Biochemist: The target is redox-active disulfide protein 2 from a Clostridiales bacterium, possibly a single domain of it: MEIKVFGPGCARCEALMQKTINVLAELDVAADVEKVSDLNRMAEMGVIATPALAINGKLKCSGRLPSEAEIAEWIRAEAPR

The starting binder is an antibody Fv with a heavy chain (HC) and a light chain (LC): VH: EVQLVESGGGLVQPGGSLRLSCAASGYTFSRSAKNWVRQAPGKGLEWVGWIIPENGETTYAADFKRRFTFSLDTSKSTAYLQMNSLRAEDTAVYYCAKSIRFTPNGFIGLTVWGQGTLVTVSS VL: DIQMTQSPSSLSASVGDRVTITCSASQDIGDNVNWYQQKPGKAPKVLIYFANYIRSGVPSRFSGSGSGTDFTLTISSLQPEDFATYYCQQNYSEPFTFGQGTKVEIK

In silico complex, binder last:
Amino acid sequence: MEIKVFGPGCARCEALMQKTINVLAELDVAADVEKVSDLNRMAEMGVIATPALAINGKLKCSGRLPSEAEIAEWIRAEAPR
Amino acid sequence: EVQLVESGGGLVQPGGSLRLSCAASGYTFSRSAKNWVRQAPGKGLEWVGWIIPENGETTYAADFKRRFTFSLDTSKSTAYLQMNSLRAEDTAVYYCAKSIRFTPNGFIGLTVWGQGTLVTVSS
Amino acid sequence: DIQMTQSPSSLSASVGDRVTITCSASQDIGDNVNWYQQKPGKAPKVLIYFANYIRSGVPSRFSGSGSGTDFTLTISSLQPEDFATYYCQQNYSEPFTFGQGTKVEIK
Repeated sequence: MEIKVFGPGCARCEALMQKTINVLAELDVAADVEKVSDLNRMAEMGVIATPALAINGKLKCSGRLPSEAEIAEWIRAEAPR
Repeated sequence: EVQLVESGGGLVQPGGSLRLSCAASGYTFSRSAKNWVRQAPGKGLEWVGWIIPENGETTYAADFKRRFTFSLDTSKSTAYLQMNSLRAEDTAVYYCAKSIRFTPNGFIGLTVWGQGTLVTVSS
Repeated sequence: DIQMTQSPSSLSASVGDRVTITCSASQDIGDNVNWYQQKPGKAPKVLIYFANYIRSGVPSRFSGSGSGTDFTLTISSLQPEDFATYYCQQNYSEPFTFGQGTKVEIK
């Protein structure tokens, strides 16, 4: 599972990273997590507002801070069976 | 809920052998590594090593490499620690604990621990 | 092997005190430090991942900071249930070594 957290390192971007780590730990799901702050890479992925979260190349949210419950549902939907 | 239960601890003479078990239950999405950590009475925590179920890779801290062997029975969700040539300094509580590989940012810490099992090496 | 040196080895504090525990790595390990709490007769439990990410359910009075070689665990207002031994652990490279521990006692 590949997870990307997009943002320039602001407080909301760090909060998204914390929520994501906590959800991965609670669900016991291994993932490659990357923080993406490069504007060109964000534009290539279609990210126009931060913080943003993508899982396996699919943008799940942009421009808001999701709840841990939302992140958990997205991770469960992408986790291998 | 994920639980780990160690068993197999006890009293053994120096030079003896003992096999510890770590039975896991309640996991659904995990390919988590099984870690062994020990704590001598009144002392701190010492990482013994780990086994990664997905590929069978093992890593041992140097002091244990020749005397301890990790194994798994995935059909029983159980990890094993075989200890040979035991010494008095091996007297400790032995914990099993789960971790998740978390690349490229390292691994998430030891998220679930068993209750521990006491090994006493004494003549 | 990477050595993790905790300071102090023990401390006495009163309920409500601010407590600071430090951990120094023998080399640059980025943010690859976890913090654990252990109460007598119990297994440790993780409080903090990667220097500053707080585990779900851990009270907000706990915080972590640092990068490179120097790391800090802070309890902003000590509570009775916080009297325990605290360990740092580096997760940068095998063997994943622990600090010696810091025992926090009631004054």

Where do they meet?

Structural biologist: Along a target helix carrying E14 to A25, the loop from D28 to A31 and the strand that follows, with E68 nearby. HC CDR-H3 reaches across helix, loop and strand, while LC CDR-L2 lies along the helix. Numbering is sequential along each chain, and residues without a chain label are the target's. All structures and effects on binding are computed predictions, not measurements.

Biochemist: The first trial pairs HC S30→H with HC R101→F. What happens?

Structural biologist: HC S30 in CDR-H1 hydrogen-bonds to D28, and HC R101 in CDR-H3 grazes A30 and A31. The pair scores far below the starting design. No reliable pose emerges, so contacts cannot tell us which edit is responsible.

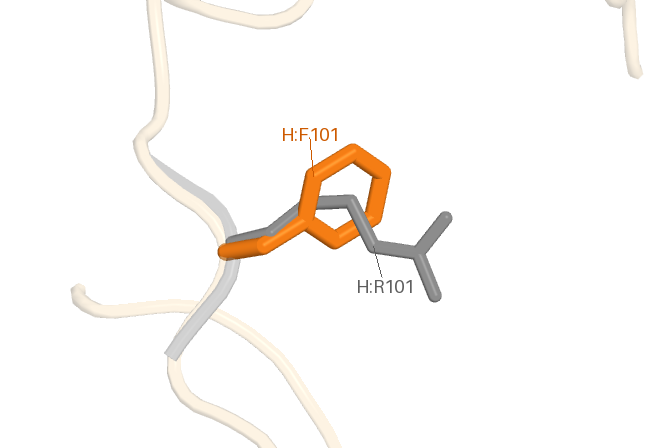
HC R101→F, with no target residue near enough to draw; close-ups show old side chains in gray, new ones in orange and target residues in blue. Each close-up shows one of several predicted models, with close polar atoms joined by dashes; a bond that most other predictions lack is treated as absent in the text.

Biochemist: What about HC S30→D with LC Y49→D?

Structural biologist: HC S30 has its bond to D28, and LC Y49, a framework residue, rests against I21 and A25. This comes out behind the start in the prediction, with no dependable placement. Plausibly, one carboxylate is repelled by D28 and the other suits a nonpolar patch poorly.

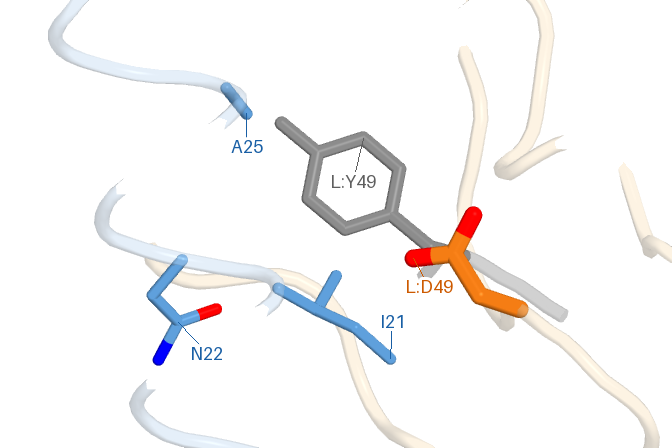
LC Y49→D beside target I21, N22 and A25.

Biochemist: And HC S30→R with HC P104→L?

Structural biologist: The serine again starts out bonded to D28, while HC P104 in CDR-H3 has no lasting contact. The result is about level with the start, which remains the running best. The arginine finds no steady partner and the leucine only brushes D32, suggesting that the serine's bond is dispensable.

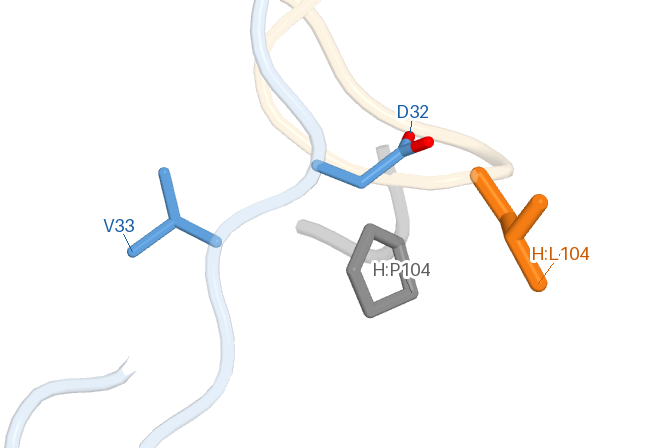
HC P104→L near target D32 and V33.

Biochemist: What does HC R31→N do alone?

Structural biologist: HC R31 in CDR-H1 makes no consistent contact. The edit is predicted to improve binding and is carried forward. The asparagine hydrogen-bonds to the backbone of D28, and HC R101 gains a bond to the A31 backbone and a salt bridge with D32. A short amide probably fits against this loop better than a long, flexible arginine.

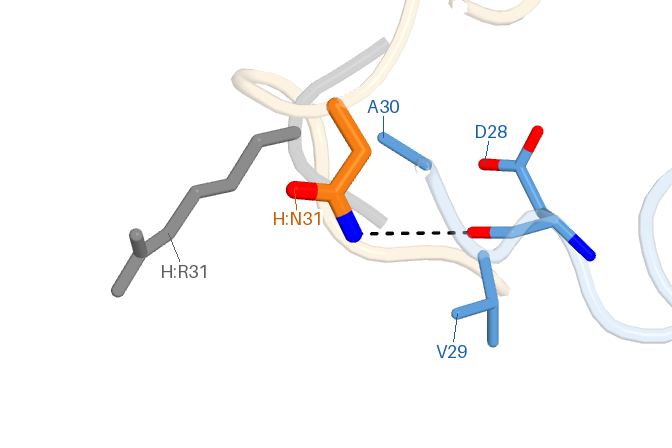
HC R31→N with target D28, V29 and A30.

Biochemist: Next come HC I108→L and LC F96→W.

Structural biologist: HC I108 in CDR-H3 now sits against I21, and LC F96 in CDR-L3 has no stable target contact. The pair scores above the running best, so both edits stay. The leucine covers I21 and A25, HC I100 shifts from A25 and A30 onto L24, and the tryptophan still finds no target partner. Leucine's shape may fit the helix better, though an indirect effect of the tryptophan is also possible.

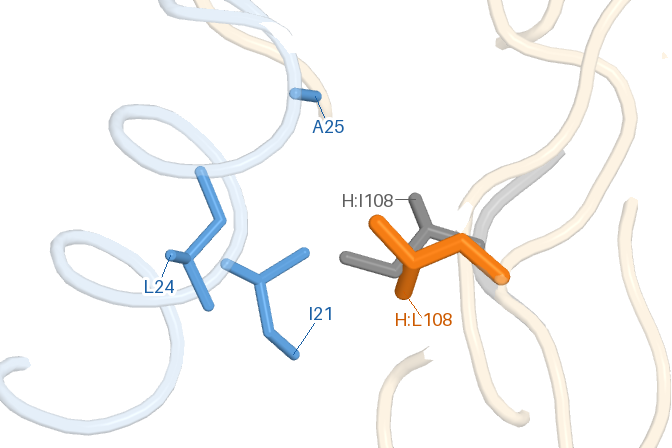
HC I108→L with target I21, L24 and A25.

Biochemist: How do HC F102→I and LC Y53→T fare?

Structural biologist: HC F102 in CDR-H3 nestles against I21, L24 and V33, with a backbone bond to V33. LC Y53 in CDR-L2 lies over E14, M17, Q18 and I21 and hydrogen-bonds to E14 and K35. Replacing them is predicted to impair binding. The isoleucine keeps only the backbone bond, and the threonine reaches only Q18. Smaller side chains apparently cannot cover what the rings did.

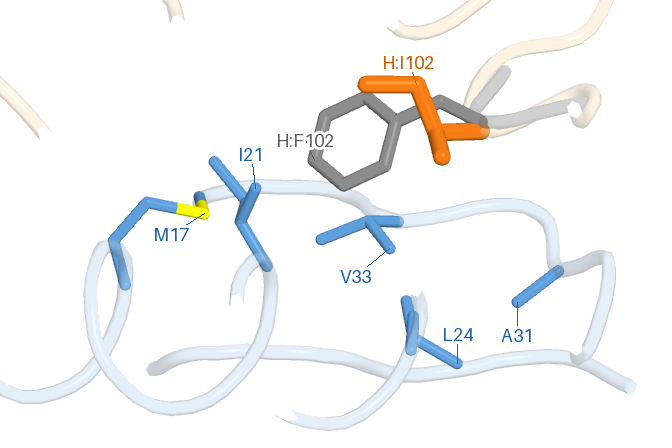
HC F102→I among target M17, I21, L24, A31 and V33.

Biochemist: What about LC Y49→W with LC I54→L?

Structural biologist: LC Y49 touches I21, while LC I54 in CDR-L2 bonds to Q18 and N22 through its backbone. This design comes out ahead in the prediction and becomes the running best. The tryptophan spans I21, N22 and A25, though HC L108 gives up A25, and LC L54 keeps the backbone bonds. The broader ring is the likelier cause, but neither edit is tested alone.

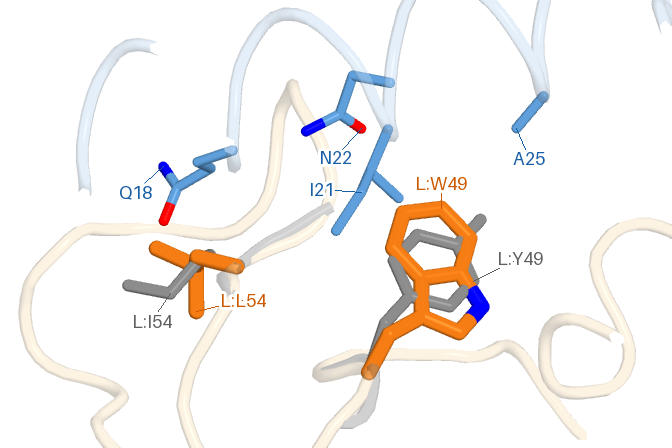
LC Y49→W and LC I54→L with target Q18, I21, N22 and A25.

Biochemist: And LC S56→P by itself?

Structural biologist: This CDR-L2 serine sits against N22, bonds to it through both backbone and side chain, and also hydrogen-bonds to E68. Proline scores far below the running best. It still touches N22, but those bonds vanish, as does the distant backbone bond between HC F102 and V33. Proline has no amide hydrogen and restricts the backbone, which probably unsettles the wider fit.

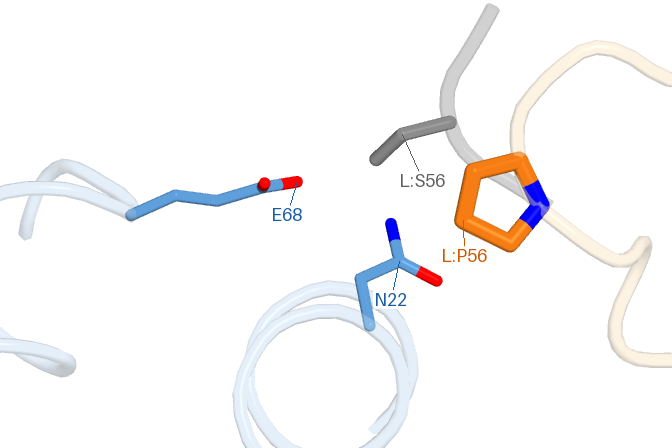
LC S56→P with target N22 and E68.

Biochemist: Suppose the edits are HC N31→L and HC L108→D.

Structural biologist: In the running best, HC N31 only skims A30, and HC L108 leans on I21. The variant falls far behind in the prediction and has no trustworthy pose. I suspect the cost of burying a charge beside I21, although losing the amide could contribute.

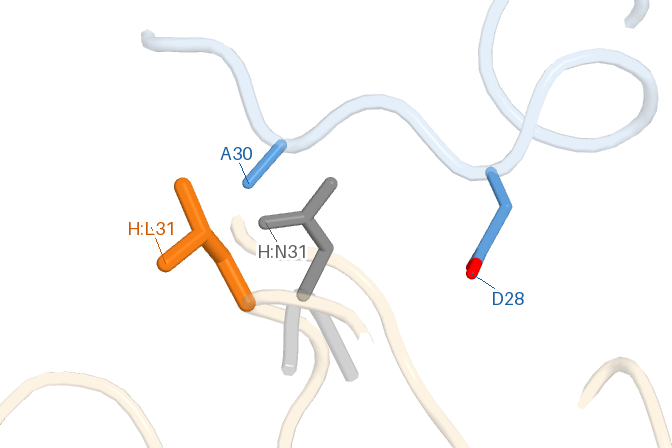
HC N31→L near target D28 and A30.

Biochemist: What follows from HC E54→A with HC P104→S?

Structural biologist: HC E54 in CDR-H2 has no regular target partner, and HC P104 now rests on D32. Predicted binding is essentially unchanged, and neither edit is kept. The alanine stays uninvolved, while the serine makes a backbone hydrogen bond to D32, perhaps an even trade for the proline's packing.

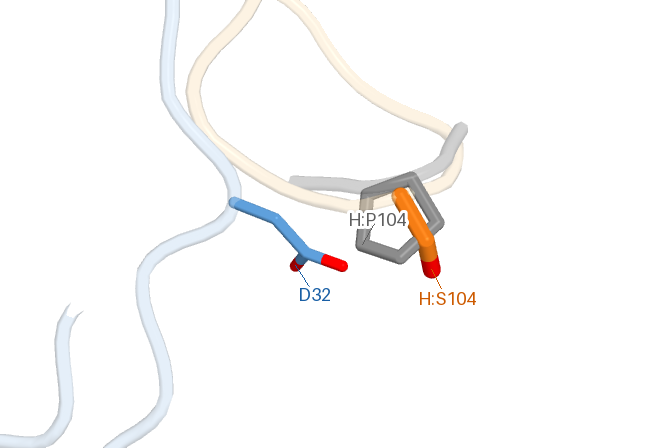
HC P104→S beside target D32.

Biochemist: And HC N31→D with LC S56→L?

Structural biologist: HC N31 lightly touches A30, and LC S56 has its bonds to N22 and E68. The pair scores about even with the running best, which stands. The aspartate just grazes D28 and A30. The leucine loses the side-chain bonds but retains the packing and backbone bond to N22, so the serine hydroxyl seems less important than its backbone.

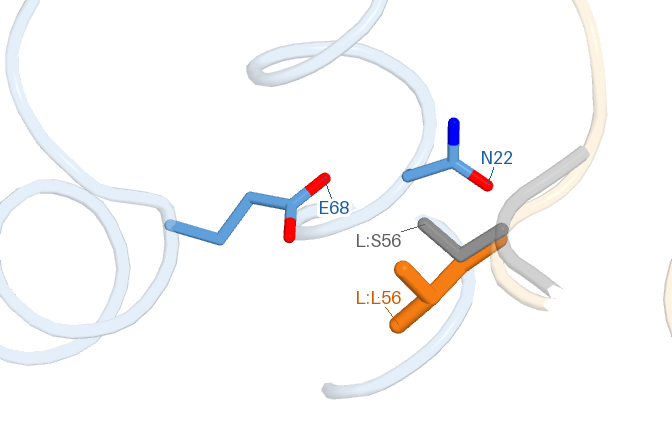
LC S56→L with target N22 and E68.

Biochemist: How about HC R101→H with LC R55→K?

Structural biologist: HC R101 pairs backbone to backbone with A31 and forms a salt bridge with D32, whereas LC R55 in CDR-L2 hardly reaches N22. These edits are predicted to impair binding greatly. Histidine keeps the backbone bond and touches A30 but loses the salt bridge, and the lysine remains marginal. Histidine is shorter and mostly uncharged, so the lost bridge is a likely, though unisolated, cause.

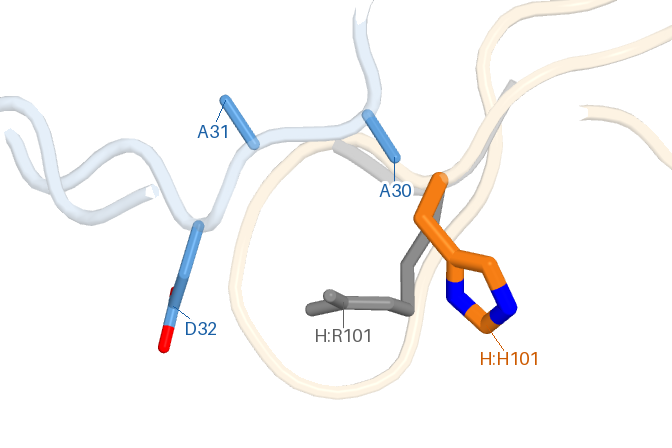
HC R101→H with target A30, A31 and D32.

Biochemist: Then HC K98→D together with LC Y53→Q?

Structural biologist: HC K98 in CDR-H3 makes a salt bridge with D28, and LC Y53 covers the helix while bonding to E14 and K35. The combination scores far below the running best, without a credible pose. Aspartate would presumably repel D28, and glutamine lacks the ring's flat surface; either could matter.

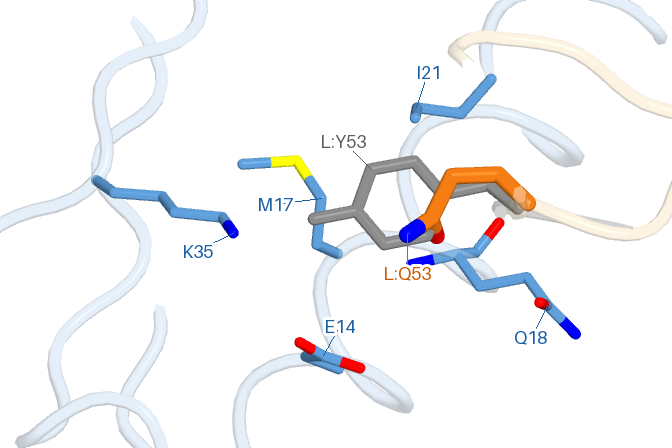
LC Y53→Q among target E14, M17, Q18, I21 and K35.

Biochemist: What do HC T28→N and LC L54→V give?

Structural biologist: HC T28 in CDR-H1 brushes the target's D28, and LC L54 has its backbone bonds to Q18 and N22. The prediction is roughly a tie, so the running best stays. Both new residues keep those contacts. Isoleucine, leucine and valine all support the bonds at LC position 54, which suggests it works mainly through its backbone.

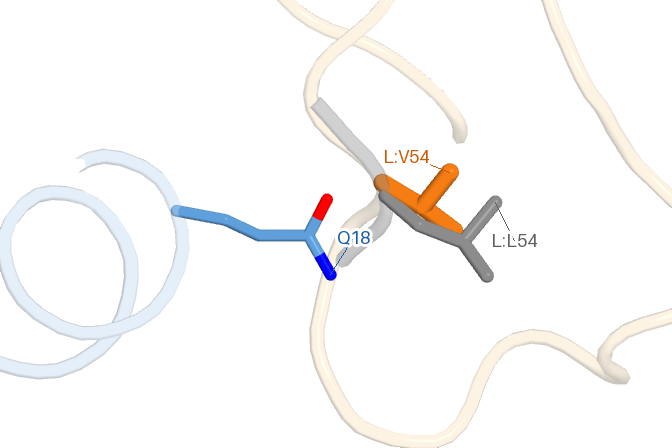
LC L54→V beside target Q18.

Biochemist: And HC F102→R with LC R55→N?

Structural biologist: HC F102 covers I21, L24 and V33 and pairs with the backbones of A31 and V33, while LC R55 only skims N22. This comes out far behind in the prediction. The binder cannot be placed with confidence, but a charged arginine is probably a poor match for that hydrophobic patch.

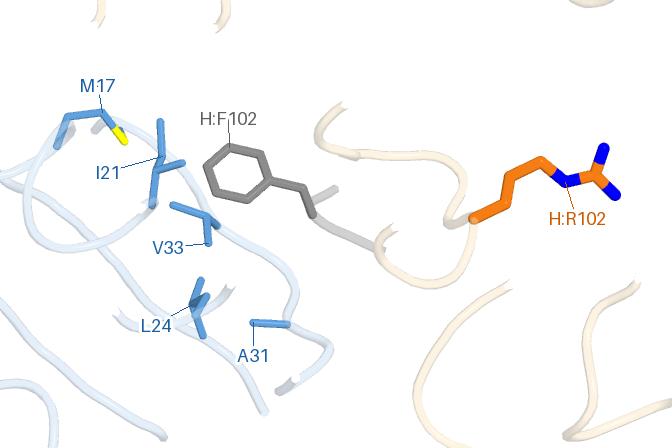
HC F102→R, overlaid on the earlier design's pose, with target M17, I21, L24, A31 and V33.

Biochemist: What if HC R101→H comes with LC S56→H?

Structural biologist: The arginine holds A31 and D32, and the serine holds N22 and E68. Predicted binding is severely impaired. Both histidines preserve the backbone bonds, but the salt bridge and the serine's side-chain bonds disappear. Both trials with HC R101→H drop sharply, which strengthens the case for the D32 bridge without proving it.

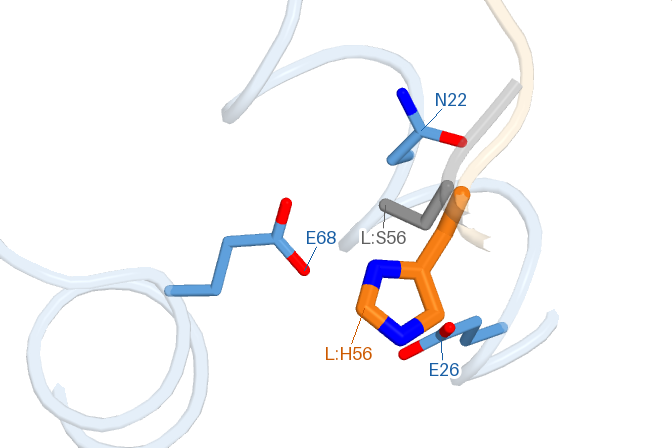
LC S56→H with target N22, E26 and E68.

Biochemist: And LC S56→H with HC I100→V?

Structural biologist: LC S56 starts with the same bonds, and HC I100 in CDR-H3 presses against L24 and D28. The variant scores below the running best. Valine only grazes D28, V29 and A30, histidine again lacks the side-chain bonds, and HC F102 loses its backbone bond to A31. Valine may be too short to reach L24, though the histidine could share the blame.

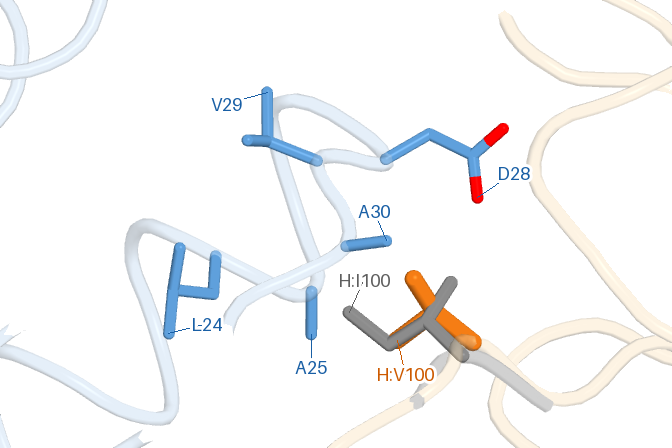
HC I100→V with target L24, A25, D28, V29 and A30.

Biochemist: What about HC T103→S with LC N52→Q?

Structural biologist: HC T103 in CDR-H3 lightly touches A31, D32 and V33, and LC N52 in CDR-L2 brushes E14 and Q18. The pair comes out ahead in the prediction, and both edits are kept. The new residues make the same glancing contacts, and HC I100 loses its packing against D28, so the contacts do not explain the gain.

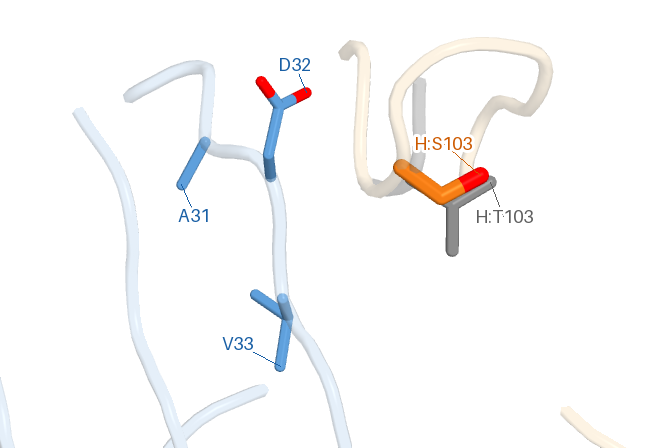
HC T103→S near target A31, D32 and V33.

Biochemist: Which design is best overall?

Structural biologist: That one, which scores far above the start and has a confidently predicted interface. It carries HC R31→N, HC T103→S, HC I108→L, LC Y49→W, LC N52→Q, LC I54→L and LC F96→W: VH: EVQLVESGGGLVQPGGSLRLSCAASGYTFSNSAKNWVRQAPGKGLEWVGWIIPENGETTYAADFKRRFTFSLDTSKSTAYLQMNSLRAEDTAVYYCAKSIRFSPNGFLGLTVWGQGTLVTVSS VL: DIQMTQSPSSLSASVGDRVTITCSASQDIGDNVNWYQQKPGKAPKVLIWFAQYLRSGVPSRFSGSGSGTDFTLTISSLQPEDFATYYCQQNYSEPWTFGQGTKVEIK

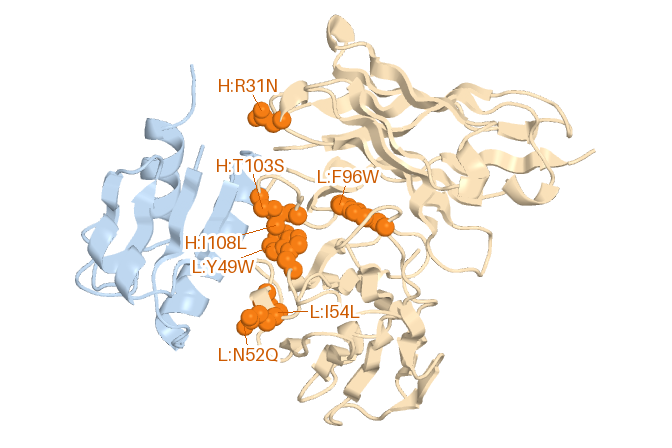
The final complex, with the target in pale blue, the binder in pale orange and side chains that differ from the start as orange spheres.

Biochemist: So what does this target want from a binder?

Structural biologist: The predictions favor broad nonpolar cover over I21, L24, A25 and V33: rings at HC F102, LC W49 and LC Y53, supported by aliphatic HC I100 and HC L108. They favor long, positive side chains at HC K98 and HC R101, facing D28 and D32, and asparagine over arginine at HC position 31. Backbone bonds tie CDR-H3 to A31 and V33, and CDR-L2 to Q18 and N22, with some side-chain freedom at LC positions 54 and 56.

The clearest thing to avoid is proline at LC position 56. With less certainty, because those edits come in pairs, the predictions also disfavor charges on the hydrophobic patch, smaller replacements for the side chains covering it, and giving up either salt bridge.